The surface this antibody Fv covers is a stretch of strand and loop on a biotin/lipoyl-binding carrier protein from Micrococcaceae, where small hydrophobic side chains lie among charged ones. All structures and binding outcomes here come from computation, not experiment. Residues are numbered sequentially along each chain, rather than by an antibody convention.

Target: MAETIAADMGANVWKILVAPGDKVEEDDVFMILEAMKMEIPVTAEDSGTVLSIDVAEGDVVAPGQALIQFESE

Starting design, the first baseline: VH: QVQLQQPGAELVKPGASVKVSCKASGYTSTDYFIYWVKQRPGQGLEWIGRIYIDVGMKNYNQKFKGKATLTVDKSSSTAYMQLSSLTSEDSAVYYCAIGDLDDMRVLAYWGQGTSVTVSS VL: DIVMTQSQKFMSTSVGDRVSVTCKASQNIGSNVAWYQQKPGQSPKALIYSASTRFSGVPDRFTGSGSGTDFTLTISNVQSEDLAEYFCQQGSFTPFTFGAGTKLELK

Predicted structure:
Amino acid sequence: MAETIAADMGANVWKILVAPGDKVEEDDVFMILEAMKMEIPVTAEDSGTVLSIDVAEGDVVAPGQALIQFESE
Amino acid sequence: QVQLQQPGAELVKPGASVKVSCKASGYTSTDYFIYWVKQRPGQGLEWIGRIYIDVGMKNYNQKFKGKATLTVDKSSSTAYMQLSSLTSEDSAVYYCAIGDLDDMRVLAYWGQGTSVTVSS
Amino acid sequence: DIVMTQSQKFMSTSVGDRVSVTCKASQNIGSNVAWYQQKPGQSPKALIYSASTRFSGVPDRFTGSGSGTDFTLTISNVQSEDLAEYFCQQGSFTPFTFGAGTKLELK
Repeated sequence: MAETIAADMGANVWKILVAPGDKVEEDDVFMILEAMKMEIPVTAEDSGTVLSIDVAEGDVVAPGQALIQFESE
Repeated sequence: QVQLQQPGAELVKPGASVKVSCKASGYTSTDYFIYWVKQRPGQGLEWIGRIYIDVGMKNYNQKFKGKATLTVDKSSSTAYMQLSSLTSEDSAVYYCAIGDLDDMRVLAYWGQGTSVTVSS
Repeated sequence: DIVMTQSQKFMSTSVGDRVSVTCKASQNIGSNVAWYQQKPGQSPKALIYSASTRFSGVPDRFTGSGSGTDFTLTISNVQSEDLAEYFCQQGSFTPFTFGAGTKLELK
């Protein structure tokens, strides 16, 4: 099923670890966000495939903002 | 100023495993990717996978999942690729390369390569 | 997987010539193409990324062009040190894939 992985809180996109086509497993890290001087990993809840990436490194994101389009198994 | 050091050659027997090292120097950060690429003589290049050094996140070409295992020792700035259940098809030159900091899909700097020879 | 086709395996040239190495993707990959040079006995060296942007330290005689599916690396005023094999690589979708290479030879 296609899903949108969204930000839980406002943050900066510090590092994107995946590319379109990547296969990931539960708990794999899509990207690292930065807020309040803390690194916050965004992780996969299920195995699947990265379809597209909606943000770039350095972007400021708001709560609910789309980060990644994902095809869960 | 980035340098990647790999062993020059590994001679191994069929069915065995080999672990190829790739030591990065000239860096003080763990914020980079190491890619691994296979090249057989007279043939093209095949992407094996990559590992993000800081957290150890890995992504594989599915063709090599199960054949290659990527790991990193952050304290020594050394990435490793283990190849298992070796056959003659695994005889090749294996490169490590650092992904570009701004565009991870570009392999900016390459090691000199490790020639793996599988023979009985 | 996205197939990158370099239709010419060998190309003959002379010093001072202009040559073009072509690469065709099996589907639209935008501008997500890199070019690499590999000299005999050496590891690959990055030349071009994003289809047309030269990597730092690459001479001006190397230019990249194209988008979508058709890409070209052009070497103007070929020098003897340009005798090498050239590979294209797509970066739009994993697995990232390379062309089979084009070997530039002197006449």

## Trial 1: Heavy-chain 56, light-chain 93

With heavy-chain p.Gly56Ala and light-chain p.Phe93Tyr, predicted association improves. Position 56, in CDR-H2, makes no lasting contact either way, and the CDR-L3 ring at 93 rests against target Pro20 with or without its hydroxyl. The contacts leave the gain unexplained. Both mutations enter the baseline.

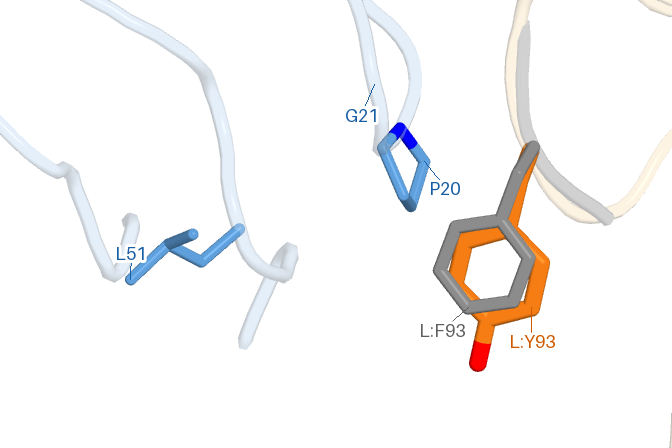
Light-chain p.Phe93Tyr near target Pro20 and Gly21, with the old side chain gray, the new orange and target residues blue. Each close-up shows one of several predicted models, with close polar atoms joined by dashes; the description keeps to bonds found in a majority of the models.

## Trial 2: Light-chain 92 and 93

The binder carrying light-chain p.Ser92Pro and p.Tyr93Phe is predicted to be strongly disfavored. Ser92 grazes target Pro20 and Tyr93 lies against it, but the variant cannot be placed reliably. Since the starting design accommodates Phe93, suspicion falls on proline, which may distort CDR-L3. The baseline stands.

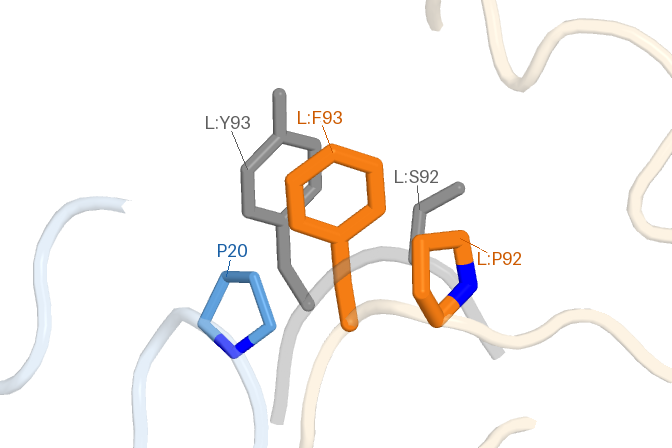
Light-chain p.Ser92Pro and p.Tyr93Phe beside target Pro20.

## Trial 3: Heavy-chain 33 and 52

Heavy-chain p.Phe33Trp and p.Tyr52Ser are predicted to hurt binding. Trp33, in CDR-H1, still meets target Leu17, but Ser52, in CDR-H2, gives up the tyrosine's packing against target Lys15 and Leu17. A new salt bridge from heavy-chain Asp54 to target Lys15 apparently cannot compensate, and contacts with target Val18 and Ala19 also lapse. Neither mutation is kept.

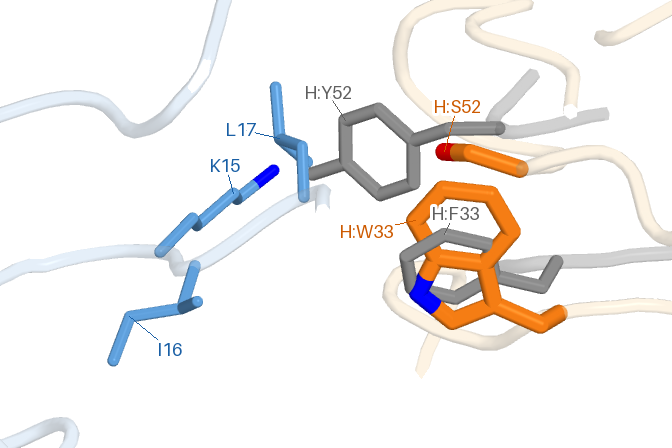
Heavy-chain p.Phe33Trp and p.Tyr52Ser with target Lys15, Ile16 and Leu17.

## Trial 4: Heavy-chain 31, light-chain 92

Heavy-chain p.Asp31Ser with light-chain p.Ser92Asp brings a large predicted impairment. Asp31, in CDR-H1, forms a salt bridge with target Lys15, whereas serine only brushes Trp14 and Lys15. Asp92 remains peripheral to target Pro20. Both losing the ion pair and adding negative charge near an acidic target could contribute. The baseline stays.

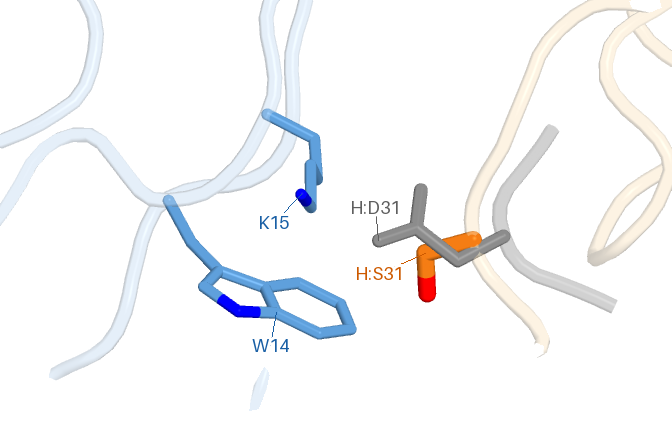
Heavy-chain p.Asp31Ser beside target Trp14 and Lys15.

## Trial 5: Heavy-chain 50 and 59

With heavy-chain p.Arg50Lys and p.Asn59Ser, both in CDR-H2, modelled association deteriorates sharply. Lysine preserves arginine's salt bridge to target Asp22 and hydrogen bond to the Leu17 backbone, and Ser59 adds a hydrogen bond to Asp22. However, packing on target Ala19 and Gly21 disappears, suggesting that the binder sits differently. Both are discarded.

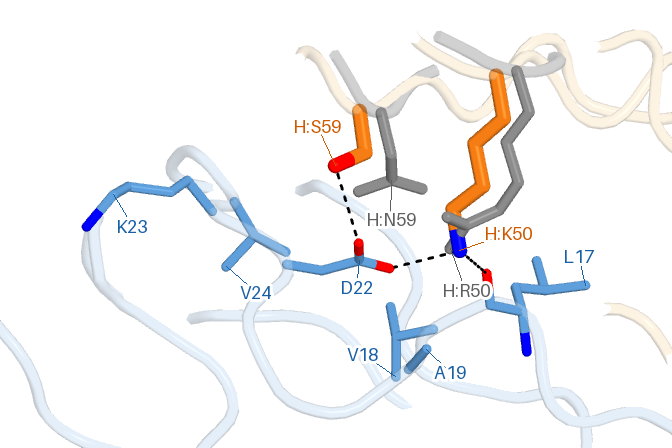
Heavy-chain p.Arg50Lys and p.Asn59Ser with target Leu17, Ala19 and Asp22.

## Trial 6: Heavy-chain 31 and 52

The variant with heavy-chain p.Asp31Glu and p.Tyr52Asn is computed to fall below the baseline, which stays. Glutamate maintains the salt bridge to target Lys15. Asn52 touches target Leu17 but lacks tyrosine's reach to Lys15, making the missing ring the likelier cost.

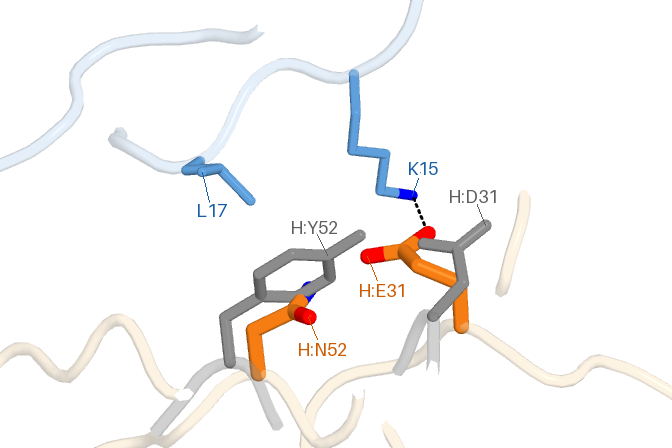
Heavy-chain p.Asp31Glu and p.Tyr52Asn near target Lys15 and Leu17.

## Trial 7: Heavy-chain 50 and 104

Heavy-chain p.Arg50Ile and p.Met104Tyr are expected to hurt binding severely. In the baseline, Arg50 bonds to target Asp22 and the Leu17 backbone, while Met104 of CDR-H3 covers target Val18 and Ala19. The variant finds no dependable orientation. Isoleucine can supply neither polar interaction, a plausible cause, though tyrosine may share responsibility. Neither is retained.

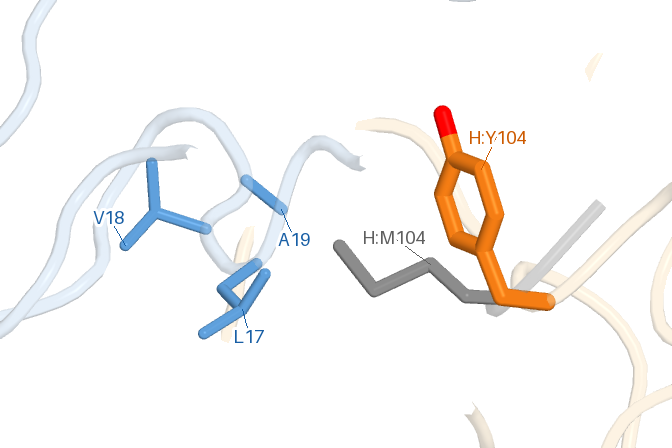
Heavy-chain p.Met104Tyr, laid onto the earlier design's pose, near target Leu17, Val18 and Ala19.

## Trial 8: Heavy-chain 31 and 33

For heavy-chain p.Asp31Asn with p.Phe33Tyr, the prediction is a large impairment. Asn31 reduces the salt bridge with target Lys15 to a neutral hydrogen bond. Tyr33 leaves target Leu17 to lie against Lys15 and bond to the Ile16 backbone. These polar contacts appear poor replacements for charge pairing and hydrophobic burial. The baseline stands.

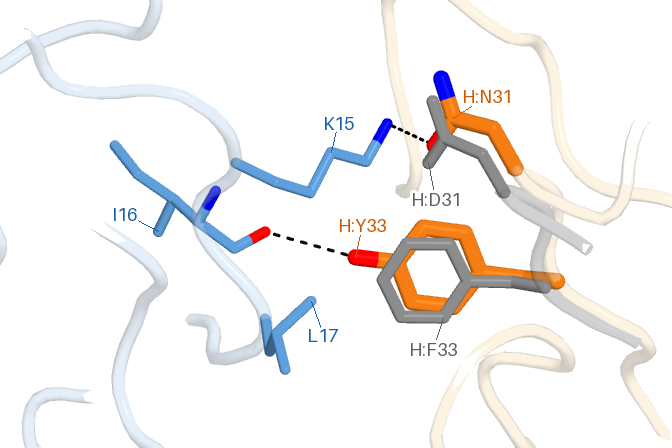
Heavy-chain p.Asp31Asn and p.Phe33Tyr with target Lys15, Ile16 and Leu17.

## Trial 9: Heavy-chain 57 and 59

With heavy-chain p.Met57Asn and p.Asn59Tyr, predicted association weakens greatly. Met57, in CDR-H2, lies across target Leu17 and Asp28; asparagine meets Val29 instead. Tyr59 keeps contact with target Asp22, adding Val18 and a hydrogen bond to the Val29 backbone. Uncovering Leu17 may outweigh these additions. Both are dropped.

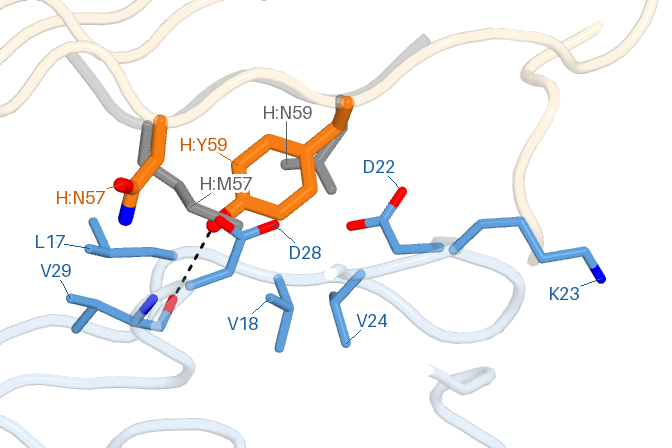
Heavy-chain p.Met57Asn and p.Asn59Tyr among target Leu17, Asp22, Asp28 and Val29.

## Trial 10: Heavy-chain 55, light-chain 92

The binder carrying heavy-chain p.Val55Leu and light-chain p.Ser92Tyr is predicted to be favored. Leu55, in CDR-H2, skims target Ile32 as well as the Leu17 that valine brushes. Tyr92, like serine, only grazes target Pro20, while light-chain Tyr93 gains contact with target Gly21. A closer fit at the edges may help, though the evidence is thin. Both join the baseline.

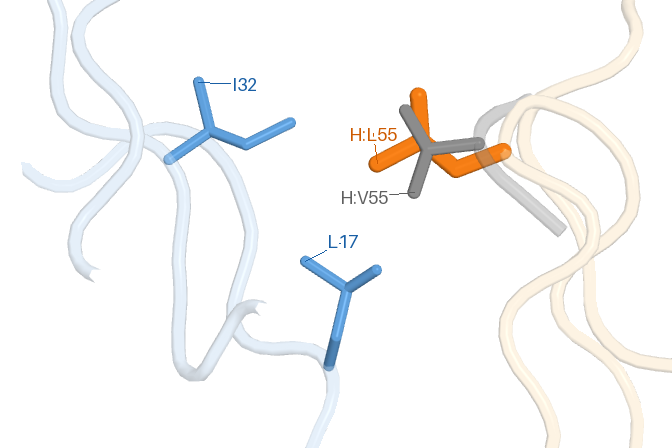
Heavy-chain p.Val55Leu near target Leu17 and Ile32.

## Trial 11: Heavy-chain 104, light-chain 96

Heavy-chain p.Met104Trp and light-chain p.Phe96Gln are predicted to help binding. Methionine covers target Leu17 through Ala19; tryptophan covers Ile16 through Val18 and hydrogen-bonds to the Ile16 backbone. Gln96, in CDR-L3, surrenders phenylalanine's contact with target Ala19, while light-chain Tyr92 settles against target Pro20. Indole, offering both a broad face and a donor, plausibly suits this patch, but neither mutation is tested alone. Both are carried forward.

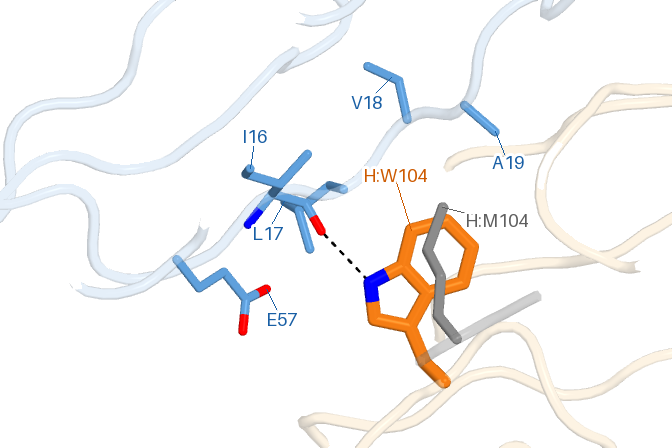
Heavy-chain p.Met104Trp with target Ile16, Leu17, Val18 and Ala19.

## Trial 12: Heavy-chain 33 and 52

Heavy-chain p.Phe33Val with p.Tyr52Asn gives a predicted impairment. Both original rings press on target Leu17; valine disengages and asparagine makes only glancing contact. Heavy-chain Trp104 also stops packing against target Ile16. The smaller side chains probably leave this region underfilled. The baseline stays.

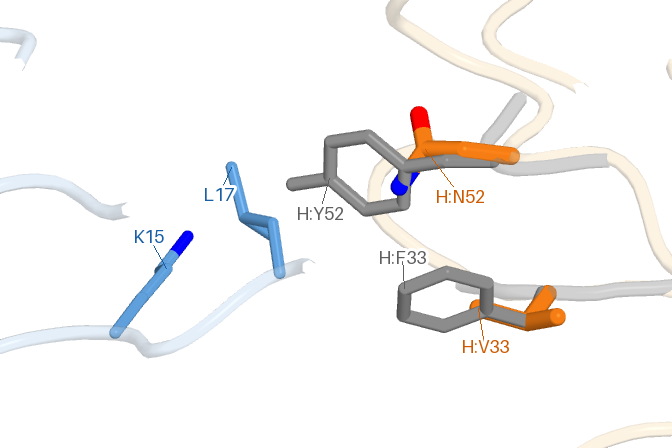
Heavy-chain p.Phe33Val and p.Tyr52Asn near target Lys15 and Leu17.

## Trial 13: Heavy-chain 52, light-chain 92

With heavy-chain p.Tyr52Glu and light-chain p.Tyr92His, computed association deteriorates markedly. Glu52 loses target Leu17, as does heavy-chain Met57, and His92 loosens the contact with target Pro20. A carboxylate seems ill suited to a leucine on an acidic protein, although histidine may also contribute. Neither is kept.

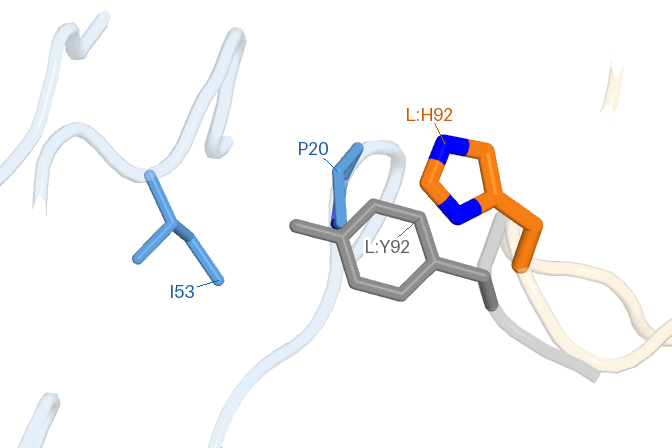
Light-chain p.Tyr92His near target Pro20 and Ile53.

## Trial 14: Heavy-chain 31, light-chain 92

The binder carrying heavy-chain p.Asp31Glu and light-chain p.Tyr92Val is predicted to be roughly on par with the baseline. Glu31 preserves the salt bridge with target Lys15 without packing against it, and Val92 merely brushes target Ala19 and Pro20. This suggests that charge matters more than length at 31, and that the ring at 92 is dispensable. The baseline is unchanged.

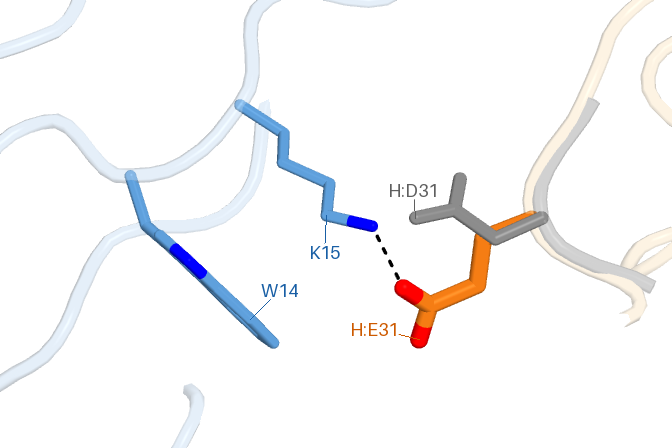
Heavy-chain p.Asp31Glu beside target Trp14 and Lys15.

## Trial 15: Heavy-chain 33 and 59

Heavy-chain p.Phe33Leu and p.Asn59Leu are expected to hurt binding. Leu33 fails to hold target Leu17, so hydrophobicity alone seems insufficient there. Leu59 still touches target Asp22 but loses asparagine's hydrogen bond to the Lys23 backbone. Both are set aside.

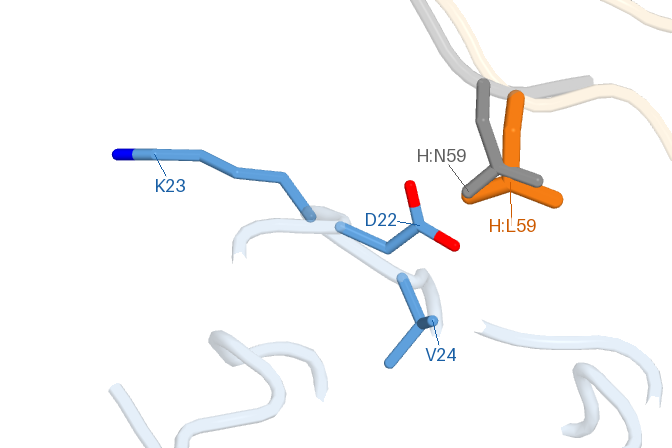
Heavy-chain p.Asn59Leu with target Asp22, Lys23 and Val24.

## What the target asks of a binder

The best design comes from trial 11 and is predicted to bind far better than the start, with a confidently modelled interface. It carries heavy-chain p.Val55Leu, p.Gly56Ala and p.Met104Trp, and light-chain p.Ser92Tyr, p.Phe93Tyr and p.Phe96Gln.

Final design: VH: QVQLQQPGAELVKPGASVKVSCKASGYTSTDYFIYWVKQRPGQGLEWIGRIYIDLAMKNYNQKFKGKATLTVDKSSSTAYMQLSSLTSEDSAVYYCAIGDLDDWRVLAYWGQGTSVTVSS VL: DIVMTQSQKFMSTSVGDRVSVTCKASQNIGSNVAWYQQKPGQSPKALIYSASTRFSGVPDRFTGSGSGTDFTLTISNVQSEDLAEYFCQQGYYTPQTFGAGTKLELK

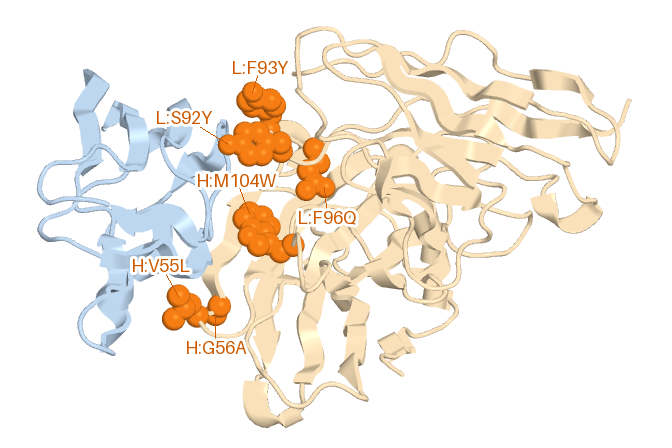
The final complex, target pale blue and binder pale orange, with side chains that differ from the start as orange spheres.

Because mutations come in pairs, individual preferences remain inferences. The predictions favor enclosing target Leu17 with heavy-chain Phe33, Tyr52, Met57 and Trp104, the last also bonding to the target's Ile16 backbone. On either side, they favor an acid at heavy-chain 31 for target Lys15, and heavy-chain Arg50 and Asn59 for target Asp22 and the Lys23 backbone. Target Pro20 is held by an aromatic ring at light-chain 93 and a backbone hydrogen bond from light-chain Thr94, which also bonds to target Asp22.

The predictions disfavor designs that shrink the side chains around target Leu17 or make them more polar, neutralize heavy-chain 31, replace heavy-chain Arg50, or put proline or aspartate at light-chain 92.